The target is alpha-acetolactate decarboxylase from Flavobacteriales.

Target sequence: MRSLGILAAISLLLSSCSKSINSTEVYPVSAMKKVMMGEDLSQNIKWDTLNKDFLFAVAPLGRIEGEVTIIDGEMFVSSVGEDQAVIINNSWDITSPFAVYTFVENWTTYKHNLSISSEDELQEQIELIAEAHGYDLDNDAFAFRLKGHFNQLDYHIISKPKDEQEHNHELHKKAKKHYYLTDVDGELIGFYSRNHEGIFTHKGSYVHVHFVSSNKDHAGHIENLEINAKVEILLPTK

Starting nanobody, numbered sequentially along the chain: DVQLVESGGGLVQPGGSLRLSCAASESSLIENFRAWYRQGPGEQRELVAVIFDDDDTIYADSVKGRFTISRDNAKNMVYLLMSNLRPEDTAVYYCNRTSPDPWGQGTQVTVSS

Co-folded model of the target and the binder:
């Protein structure tokens, strides 16, 4: 039957489509610039409504009061407790005003000994590996992961005071709480695009990258890093 | 302002060889120039070869087995040795870290009988 035989034709099309459509697509929600400048603070995504299978995401938490990091369907909500302690919880009953997310079942691993001492150098290495493996840097938006040992990993958790009603770039910058790690193992989850500055990457950058430590007691938006080690860089299988 | 100087291009017969060279105007910056690109007539610029910090290399399928990227940090040079050249290798060749960084003028390679 043509309509049920569609399963066989759809299987061929799904196999072809999943190789060409599924593995690299990213989904922006709202825009970083609008949110961080205070122009749109609507909660534009409810995380408990998404399929968790193969989900990867980076976002701020709710009313700019933490960071959201999702790695392979595992939620890390990081926030700032008393004495600037890092609090990690796994609740899906949360929202974000902007986000970028993807669903990636299959990742290809590239192992290299790398020397990286900045986010800009990280971006360069991701660009080299991605372009060498068939990504079109000018037109593709894609997720990437890096697993390894960090000689240094600096990150922030954005944490506006609950009673602060004013929203602007300078207040949001002052709301960042900084953490400085040395000799830590962990994973980066990041999103690359040349076409999403101010949407899900900061102006002047093509990446938006979060970190989760291997013992899962640190998570947030990276500020700086140092790597001089063999690492695994993972890209969606095309 | 970093200037990239590609050299070593020219006219060569099919099956011939050329070695391209890349120098940066500041020697400390050449360590960041790890790739060769090419742009054929009417085509977009494409990646040809990459050399990583650990000297691992990746090549475009069209040049694999014929081209070799290498570097000499003491001379602040990155090289592309091209062997068994074909007419379809005709292009302007550029070195760079990644696109869309500032590009040099490139060096023309013409493979023609």
């Amino acid at each position: 039957m043509r309509s049920l035989g569609i399963l066989a034709a759809i299987s061929l099309l799904l196999s072809s489509c999943s190789k060409s459509i599924n593995s690299t697509e990213v989904y922006p929600v709202s825009a970083m610039k609008k949110v961080m400048m205070g122009e749109d603070l609507s909660q534009n995504i409810k995380w408990d409504t998404l399929n968790k299978d193969f989900l990867f995401a980076v976002a701020p938490l709710g009313r700019i009061e933490g960071e959201v990091t999702i790695i392979d369907g595992e939620m890390f909500v990081s926030s700032v407790g008393e004495d600037q302690a890092v609090i990690i919880n796994n609740s899906w009953d949360i929202t974000s005003p902007f986000a970028v997310y993807t669903f990636v079942e299959n990742w290809t691993t590239y192992k290299h000994n790398l020397s990286i001492s900045s986010e800009d150098e990280l971006q360069e290495q991701i660009e080299l590996i991605a372009e060498a493996h068939g990504y079109d840097l000018d037109n593709d938006a894609f997720a990437f992961r890096l697993k390894g040992h960090f000689n240094q990993l600096d990150y922030h958790i954005i944490s506006k005071p609950k009673d602060e009603q004013e929203h602007n770039h300078e207040l949001h910058k002052k709301a960042k709480k900084h953490y400085y790690l040395t000799d830590v193992d962990g994973e980066l989850i990041g999103f690359y695009s040349r076409n999403h500055e101010g949407i899900f990457t900061h102006k002047g950058s093509y990446v938006h990258v979060h970190f989760v430590s291997s013992n899962k007691d640190h998570a947030g938006h990276i500020e700086n890093l140092e790597i001089n080690a063999k690492v695994e860089i993972l890209l969606p299988t095309k | 302002d970093v200037q990239l100087v590609e050299s070593g291009g020219g006219l060569v017969q099919p099956g011939g060889s050329l070695r391209l060279s890349c120098a940066a105007s500041e020697s400390s910056l050449i360590e960041n120039f790890r790739a060769w690109y090419r742009q054929g007539p009417g085509e977009q610029r494409e990646l040809v070869a990459v050399i990583f910090d650990d000297d691992d290399t990746i090549y475009a399928d069209s040049v694999k087995g014929r081209f070799t990227i290498s570097r000499d940090n003491a001379k602040n040079m990155v090289y592309l040795l091209m062997s068994n050249l074909r007419p379809e290798d005709t292009a302007v060749y550029y070195c760079n870290r990644t696109s869309p960084d500032p590009w040099g003028q490139g060096t023309q390679v013409t493979v023609s009988s």

All structures and binding effects here come from computation, not from experiment.

The first mutant is D53F, in CDR2, where the binder's Asp53 only grazes target residues Asn113, Leu114 and Ser115. It ranks lower than the starting design and is set aside. No reliable binding pose emerges, so contacts cannot explain the drop.

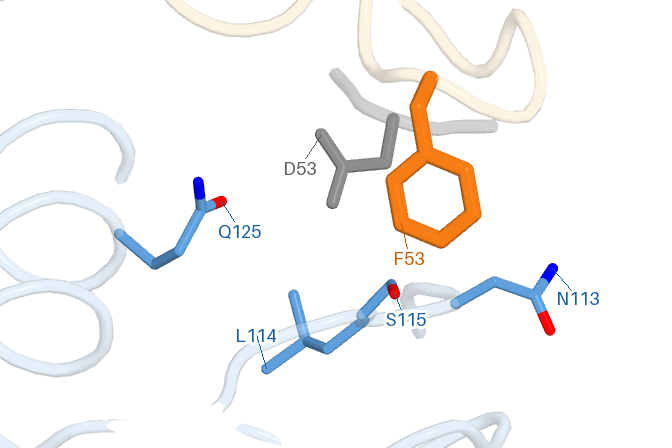
D53F, with the old side chain in gray, the new one in orange, and target residues Asn113, Leu114, Ser115 and Gln125 in blue. The close-ups each come from a single predicted structure, whose polar contacts are dashed; only those that persist from model to model count as bonds in the text.

Next door, D54E lengthens an aspartate that brushes the target's His112 and Asn113. Predicted binding is stronger, and this becomes the best design so far. Glu54 makes no steady contact itself, but the binder's Phe52 now meets target Leu114, and its Asp56 hydrogen-bonds to target His112 and the Asn113 backbone. The benefit is probably indirect, through how the loop settles.

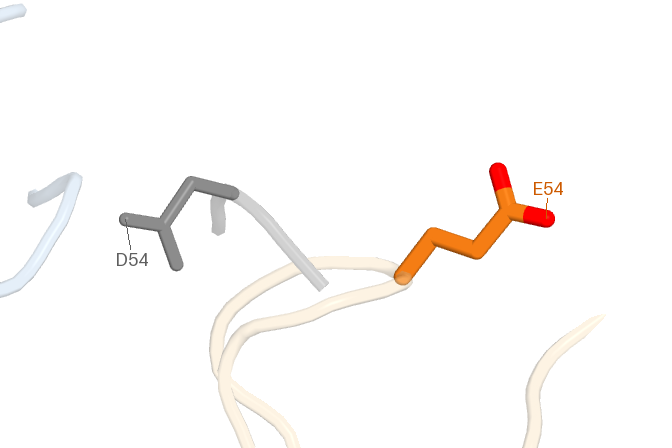
D54E, with the old binder overlaid on the new pose and no target residue near enough to draw.

In CDR3, P100Y replaces a proline that lightly touches the target's Glu127 and Arg194. The edit is predicted to be neutral and is not kept. Tyr100 rests against target Leu137, Asp138 and Arg194 and hydrogen-bonds to Asp138, but the binder's Ser99 loses its hydrogen bond to Arg194. Gain and loss may cancel.

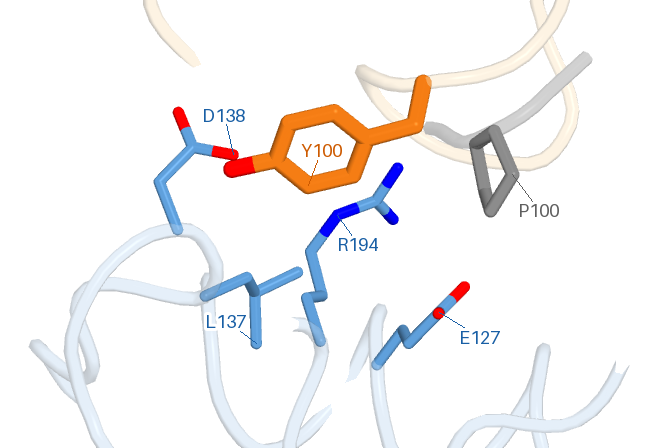
P100Y with target residues Glu127, Leu137, Asp138 and Arg194.

S99R puts a long, positive side chain in place of the serine that bonds to target Arg194. The mutant ranks about level with the best design so far, so serine stays. Arg99 forms a salt bridge with target Glu124 while the binder's Arg97 loses its own, which looks like one arginine simply taking over from another.

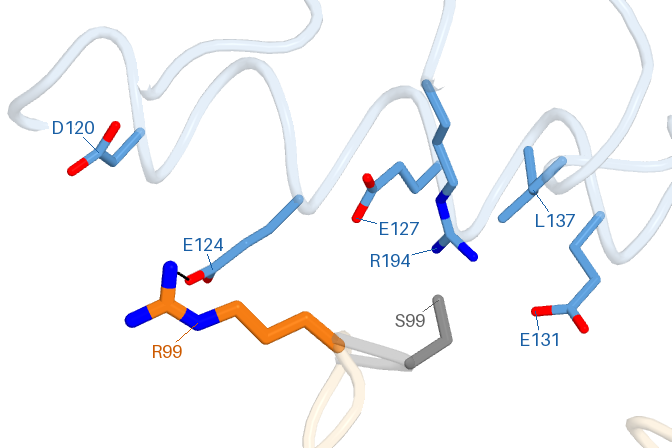
S99R with nearby target residues, including Glu124, Glu127 and Arg194.

R97D reverses the charge of the CDR3 arginine that lies against target Glu124 and pairs with it. Predicted binding is much weaker, and the edit is dropped. No dependable pose is found, plausibly because an attraction has become a repulsion between two acids.

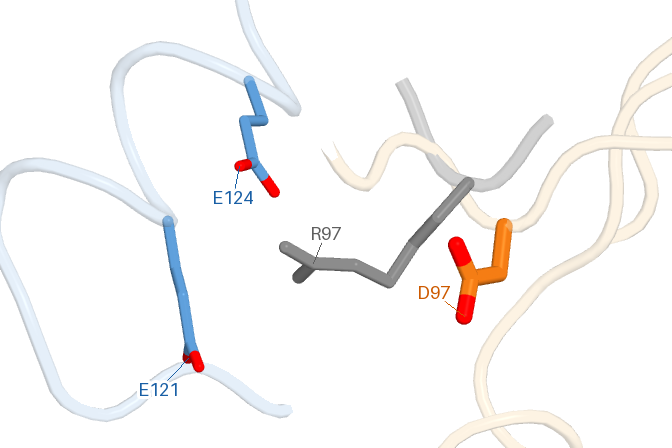
R97D with target residues Glu121 and Glu124.

D53F returns, now on the design carrying Glu54, where Asp53 makes only glancing contact with target Asn113. It outperforms the best design so far by a wide margin in silico and is carried forward. Phe53 lies against target Asn113, Leu114, Ser115 and Asn228, and its backbone hydrogen-bonds to that of Asn113. The binder's Phe52 and Ile58 gain contacts with target Gln125 and Ile129 respectively, although its Ser99 lets go of target Arg194. The earlier D54E edit may have positioned the loop so that a broad ring can cover these target strands.

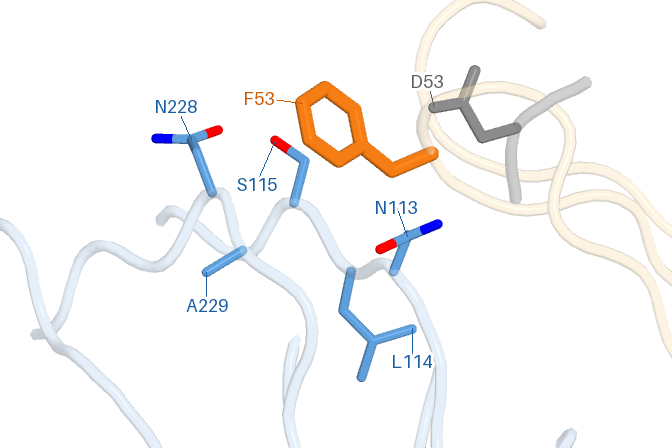
D53F with target residues Asn113, Leu114, Ser115 and Asn228, the old binder overlaid on the new pose.

D56S shortens the CDR2 aspartate that sits against target His112 and Asn113 and hydrogen-bonds to both. The mutant ranks far lower and is discarded. It has no trustworthy pose, and serine probably lacks the reach and charge to sustain those interactions.

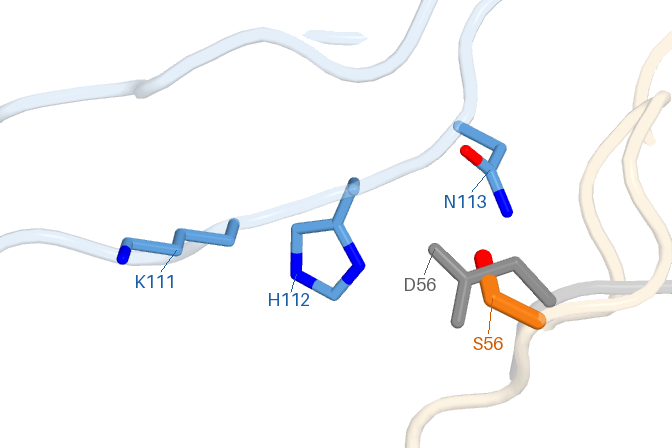
D56S overlaid on the earlier pose, with target residues Lys111, His112 and Asn113.

P100Y is tried on the design with both CDR2 edits, in which Pro100 has no stable contact with the target. The edit is predicted to be beneficial and joins the best design so far. Tyr100 nestles among target Glu127, Leu137, Asp138 and Arg194, hydrogen-bonding to both the side chain and backbone of Asp138. The gain comes even though the binder's Asp101 now sits near the like-charged target Glu124. With the binder's Ser99 bond already gone, tyrosine may add its contacts without the earlier cost.

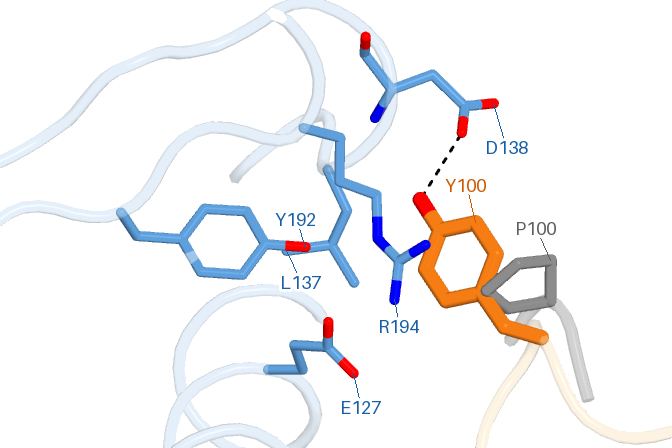
P100Y with target residues Glu127, Leu137, Asp138, Tyr192 and Arg194.

F53P swaps out the ring that covers target Asn113, Leu114, Ser115 and Asn228. It underperforms badly in silico, so Phe53 stays. Proline only skims Asn113 and Ser115, and the backbone hydrogen bond is gone. With little surface and no backbone NH, it seems poorly suited to pairing with a strand.

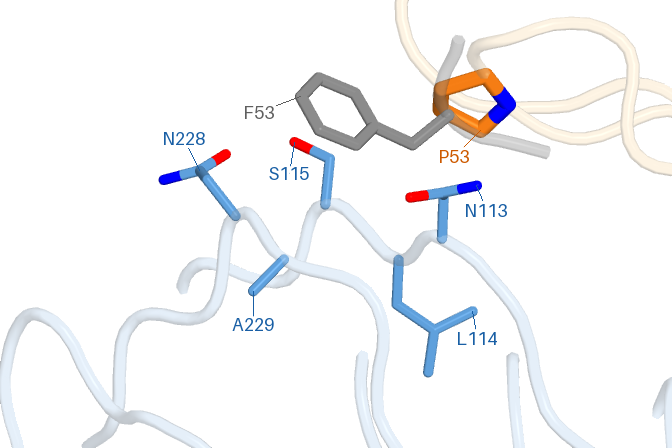
F53P with target residues Asn113, Leu114, Ser115 and Asn228.

F52L trims the neighboring CDR2 ring, which touches Leu114 on a target strand and Gln125, Leu128 and Ile129 on a target helix. Predicted binding is far weaker, and phenylalanine is retained. Leu52 reaches only target His112 and Leu114, while the binder's Asn32 and Asp56 lose packing against the strand. Being hydrophobic is apparently not enough: the position seems to need the bulk to bridge strand and helix.

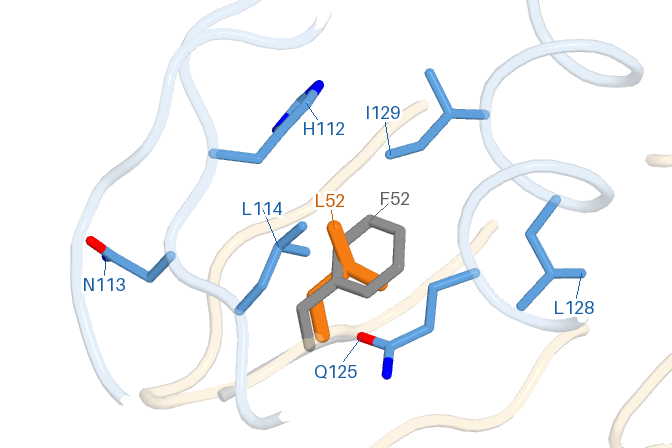
F52L with target residues His112, Leu114, Gln125, Leu128 and Ile129.

In CDR1, F33P replaces a ring lying along the target helix at Glu124, Gln125 and Leu128. This mutant ranks lower and is not kept. Proline holds on to Gln125 and Leu128 but misses Glu124. The binder's Asn32 also loses its packing and hydrogen bond with target Ser115, and its Tyr100 slips off target Leu137. Proline may be reshaping the loop as well as offering less surface.

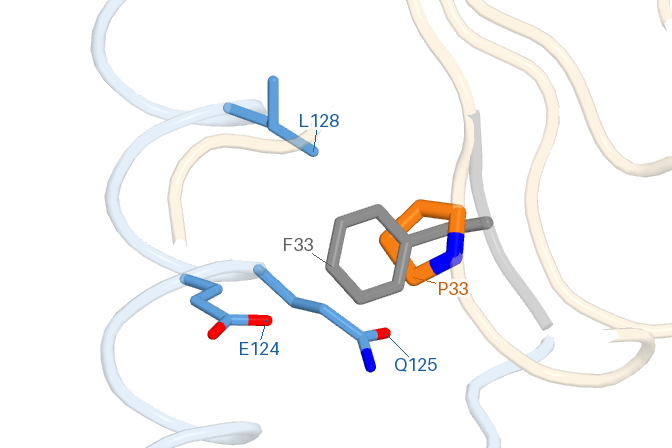
F33P with target residues Glu124, Gln125 and Leu128.

D56S comes up again with Tyr100 in place, and with Asp56 still bonded to target His112 and the Asn113 backbone. The edit is predicted to be strongly deleterious and is rejected. Once more no convincing pose appears, suggesting that the added CDR3 contacts cannot make up for this aspartate.

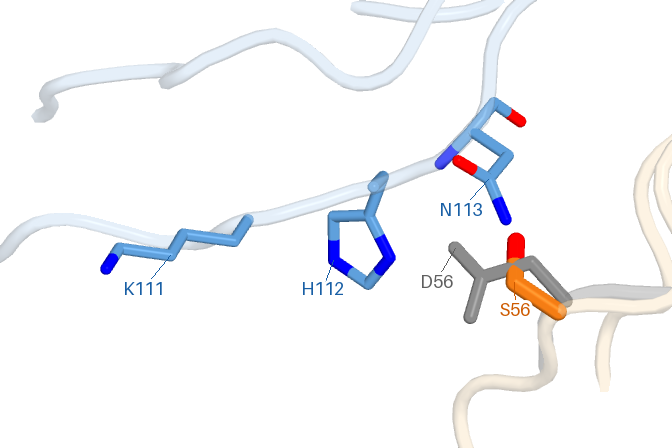
D56S superimposed on the earlier pose, beside target residues Lys111, His112 and Asn113.

A35Y puts a large ring at a CDR1 position where alanine just reaches target Leu128. It ranks far below the best design so far, and alanine stays. The complex cannot be modelled with confidence. A likely reason is that tyrosine has too little room between the nanobody and the helix.

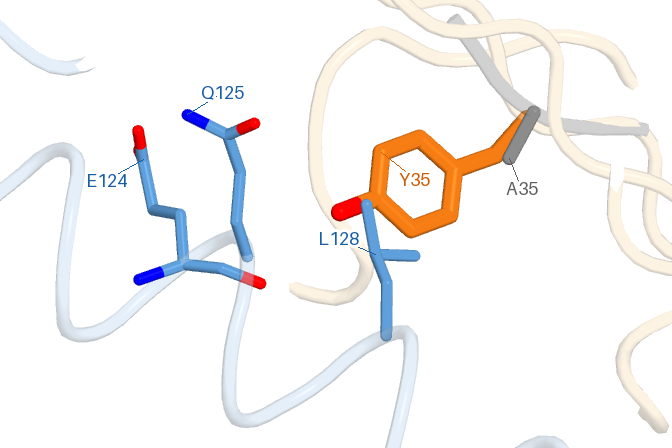
A35Y overlaid on the earlier pose, with target residues Glu124, Gln125 and Leu128.

T98K adds a positive charge in CDR3, where threonine leans on target Glu124. Predicted binding is weaker, so the edit is left out. Lys98 does form a salt bridge with Glu124, but the binder's Tyr100 loses contact with target Leu137 and Arg194, along with its hydrogen bond to the Asp138 side chain. The new charge pair seems to be worth less than the contacts it disturbs.

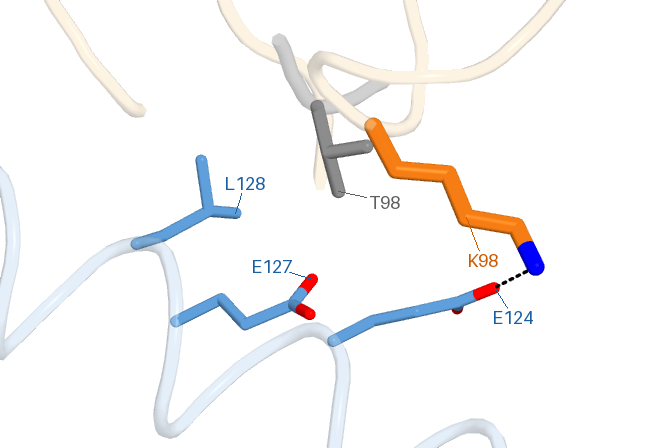
T98K with target residues Glu124, Glu127 and Leu128.

D56Y trades the aspartate bonded to target His112 and Asn113 for an aromatic residue. The mutant underperforms heavily in silico and is dropped. It yields no reliable pose. Since a small and a large hydroxyl-bearing side chain both fall short, the carboxylate itself probably matters.

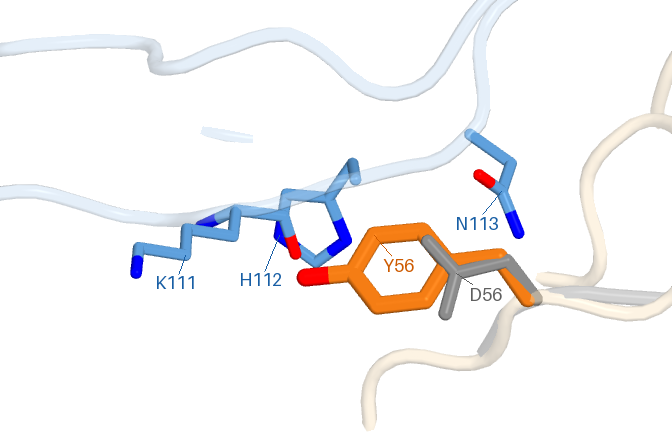
D56Y overlaid on the earlier pose, with target residues Lys111, His112 and Asn113.

I58V removes one carbon from a CDR2 side chain that touches target His112, Ile129 and Ala132. Predicted binding is essentially unchanged, and isoleucine remains. Valine loses Ile129 but keeps the other contacts, while the binder's Phe52 picks up target His112, perhaps compensating.

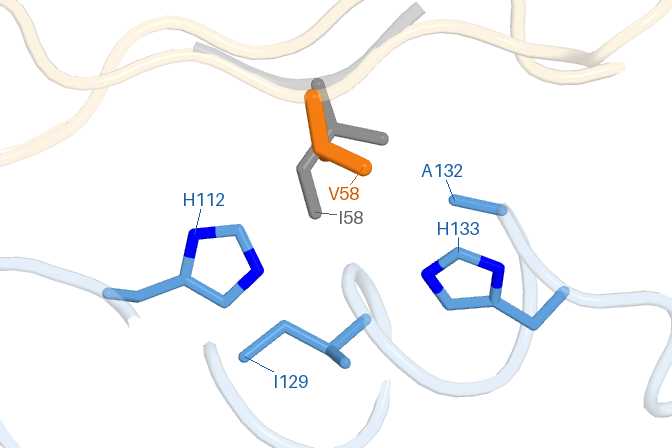
I58V with target residues His112, Ile129, Ala132 and His133.

The best design overall is D53F+D54E+P100Y, whose predicted binding is much stronger than that of the starting nanobody.

Final sequence: DVQLVESGGGLVQPGGSLRLSCAASESSLIENFRAWYRQGPGEQRELVAVIFFEDDTIYADSVKGRFTISRDNAKNMVYLLMSNLRPEDTAVYYCNRTSYDPWGQGTQVTVSS

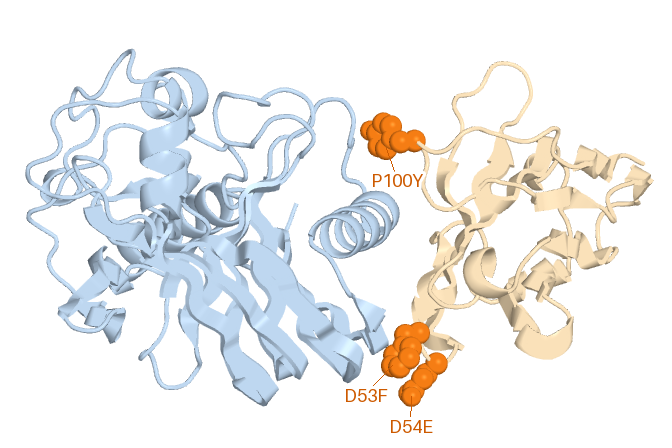
The final complex, with the target in pale blue, the binder in pale orange, and side chains that differ from the start as orange spheres.

The predictions favor a binder that covers both the target helix from Glu124 to Ala132 and the strand from His112 to Ser115. Aromatic binder residues do much of this work: Phe33 lies on the helix, Phe52 bridges helix and strand, and Phe53 follows the strand, while Tyr100 extends the interface to the target loops at Asp138 and Arg194. Context matters, since Phe53 helps only once Glu54 is present, and Tyr100 only after both.

Among the binder's polar residues, the predictions favor aspartate at 56, facing target His112 and Asn113, and arginine at 97, facing target Glu124. Binder position 58 accepts either isoleucine or valine. The changes to avoid in the binder are proline at 33 or 53, a bulky ring at 35, leucine at 52, loss of the carboxylate at 56, an acid at 97, and a lysine at 98 that gains a salt bridge at the expense of Tyr100.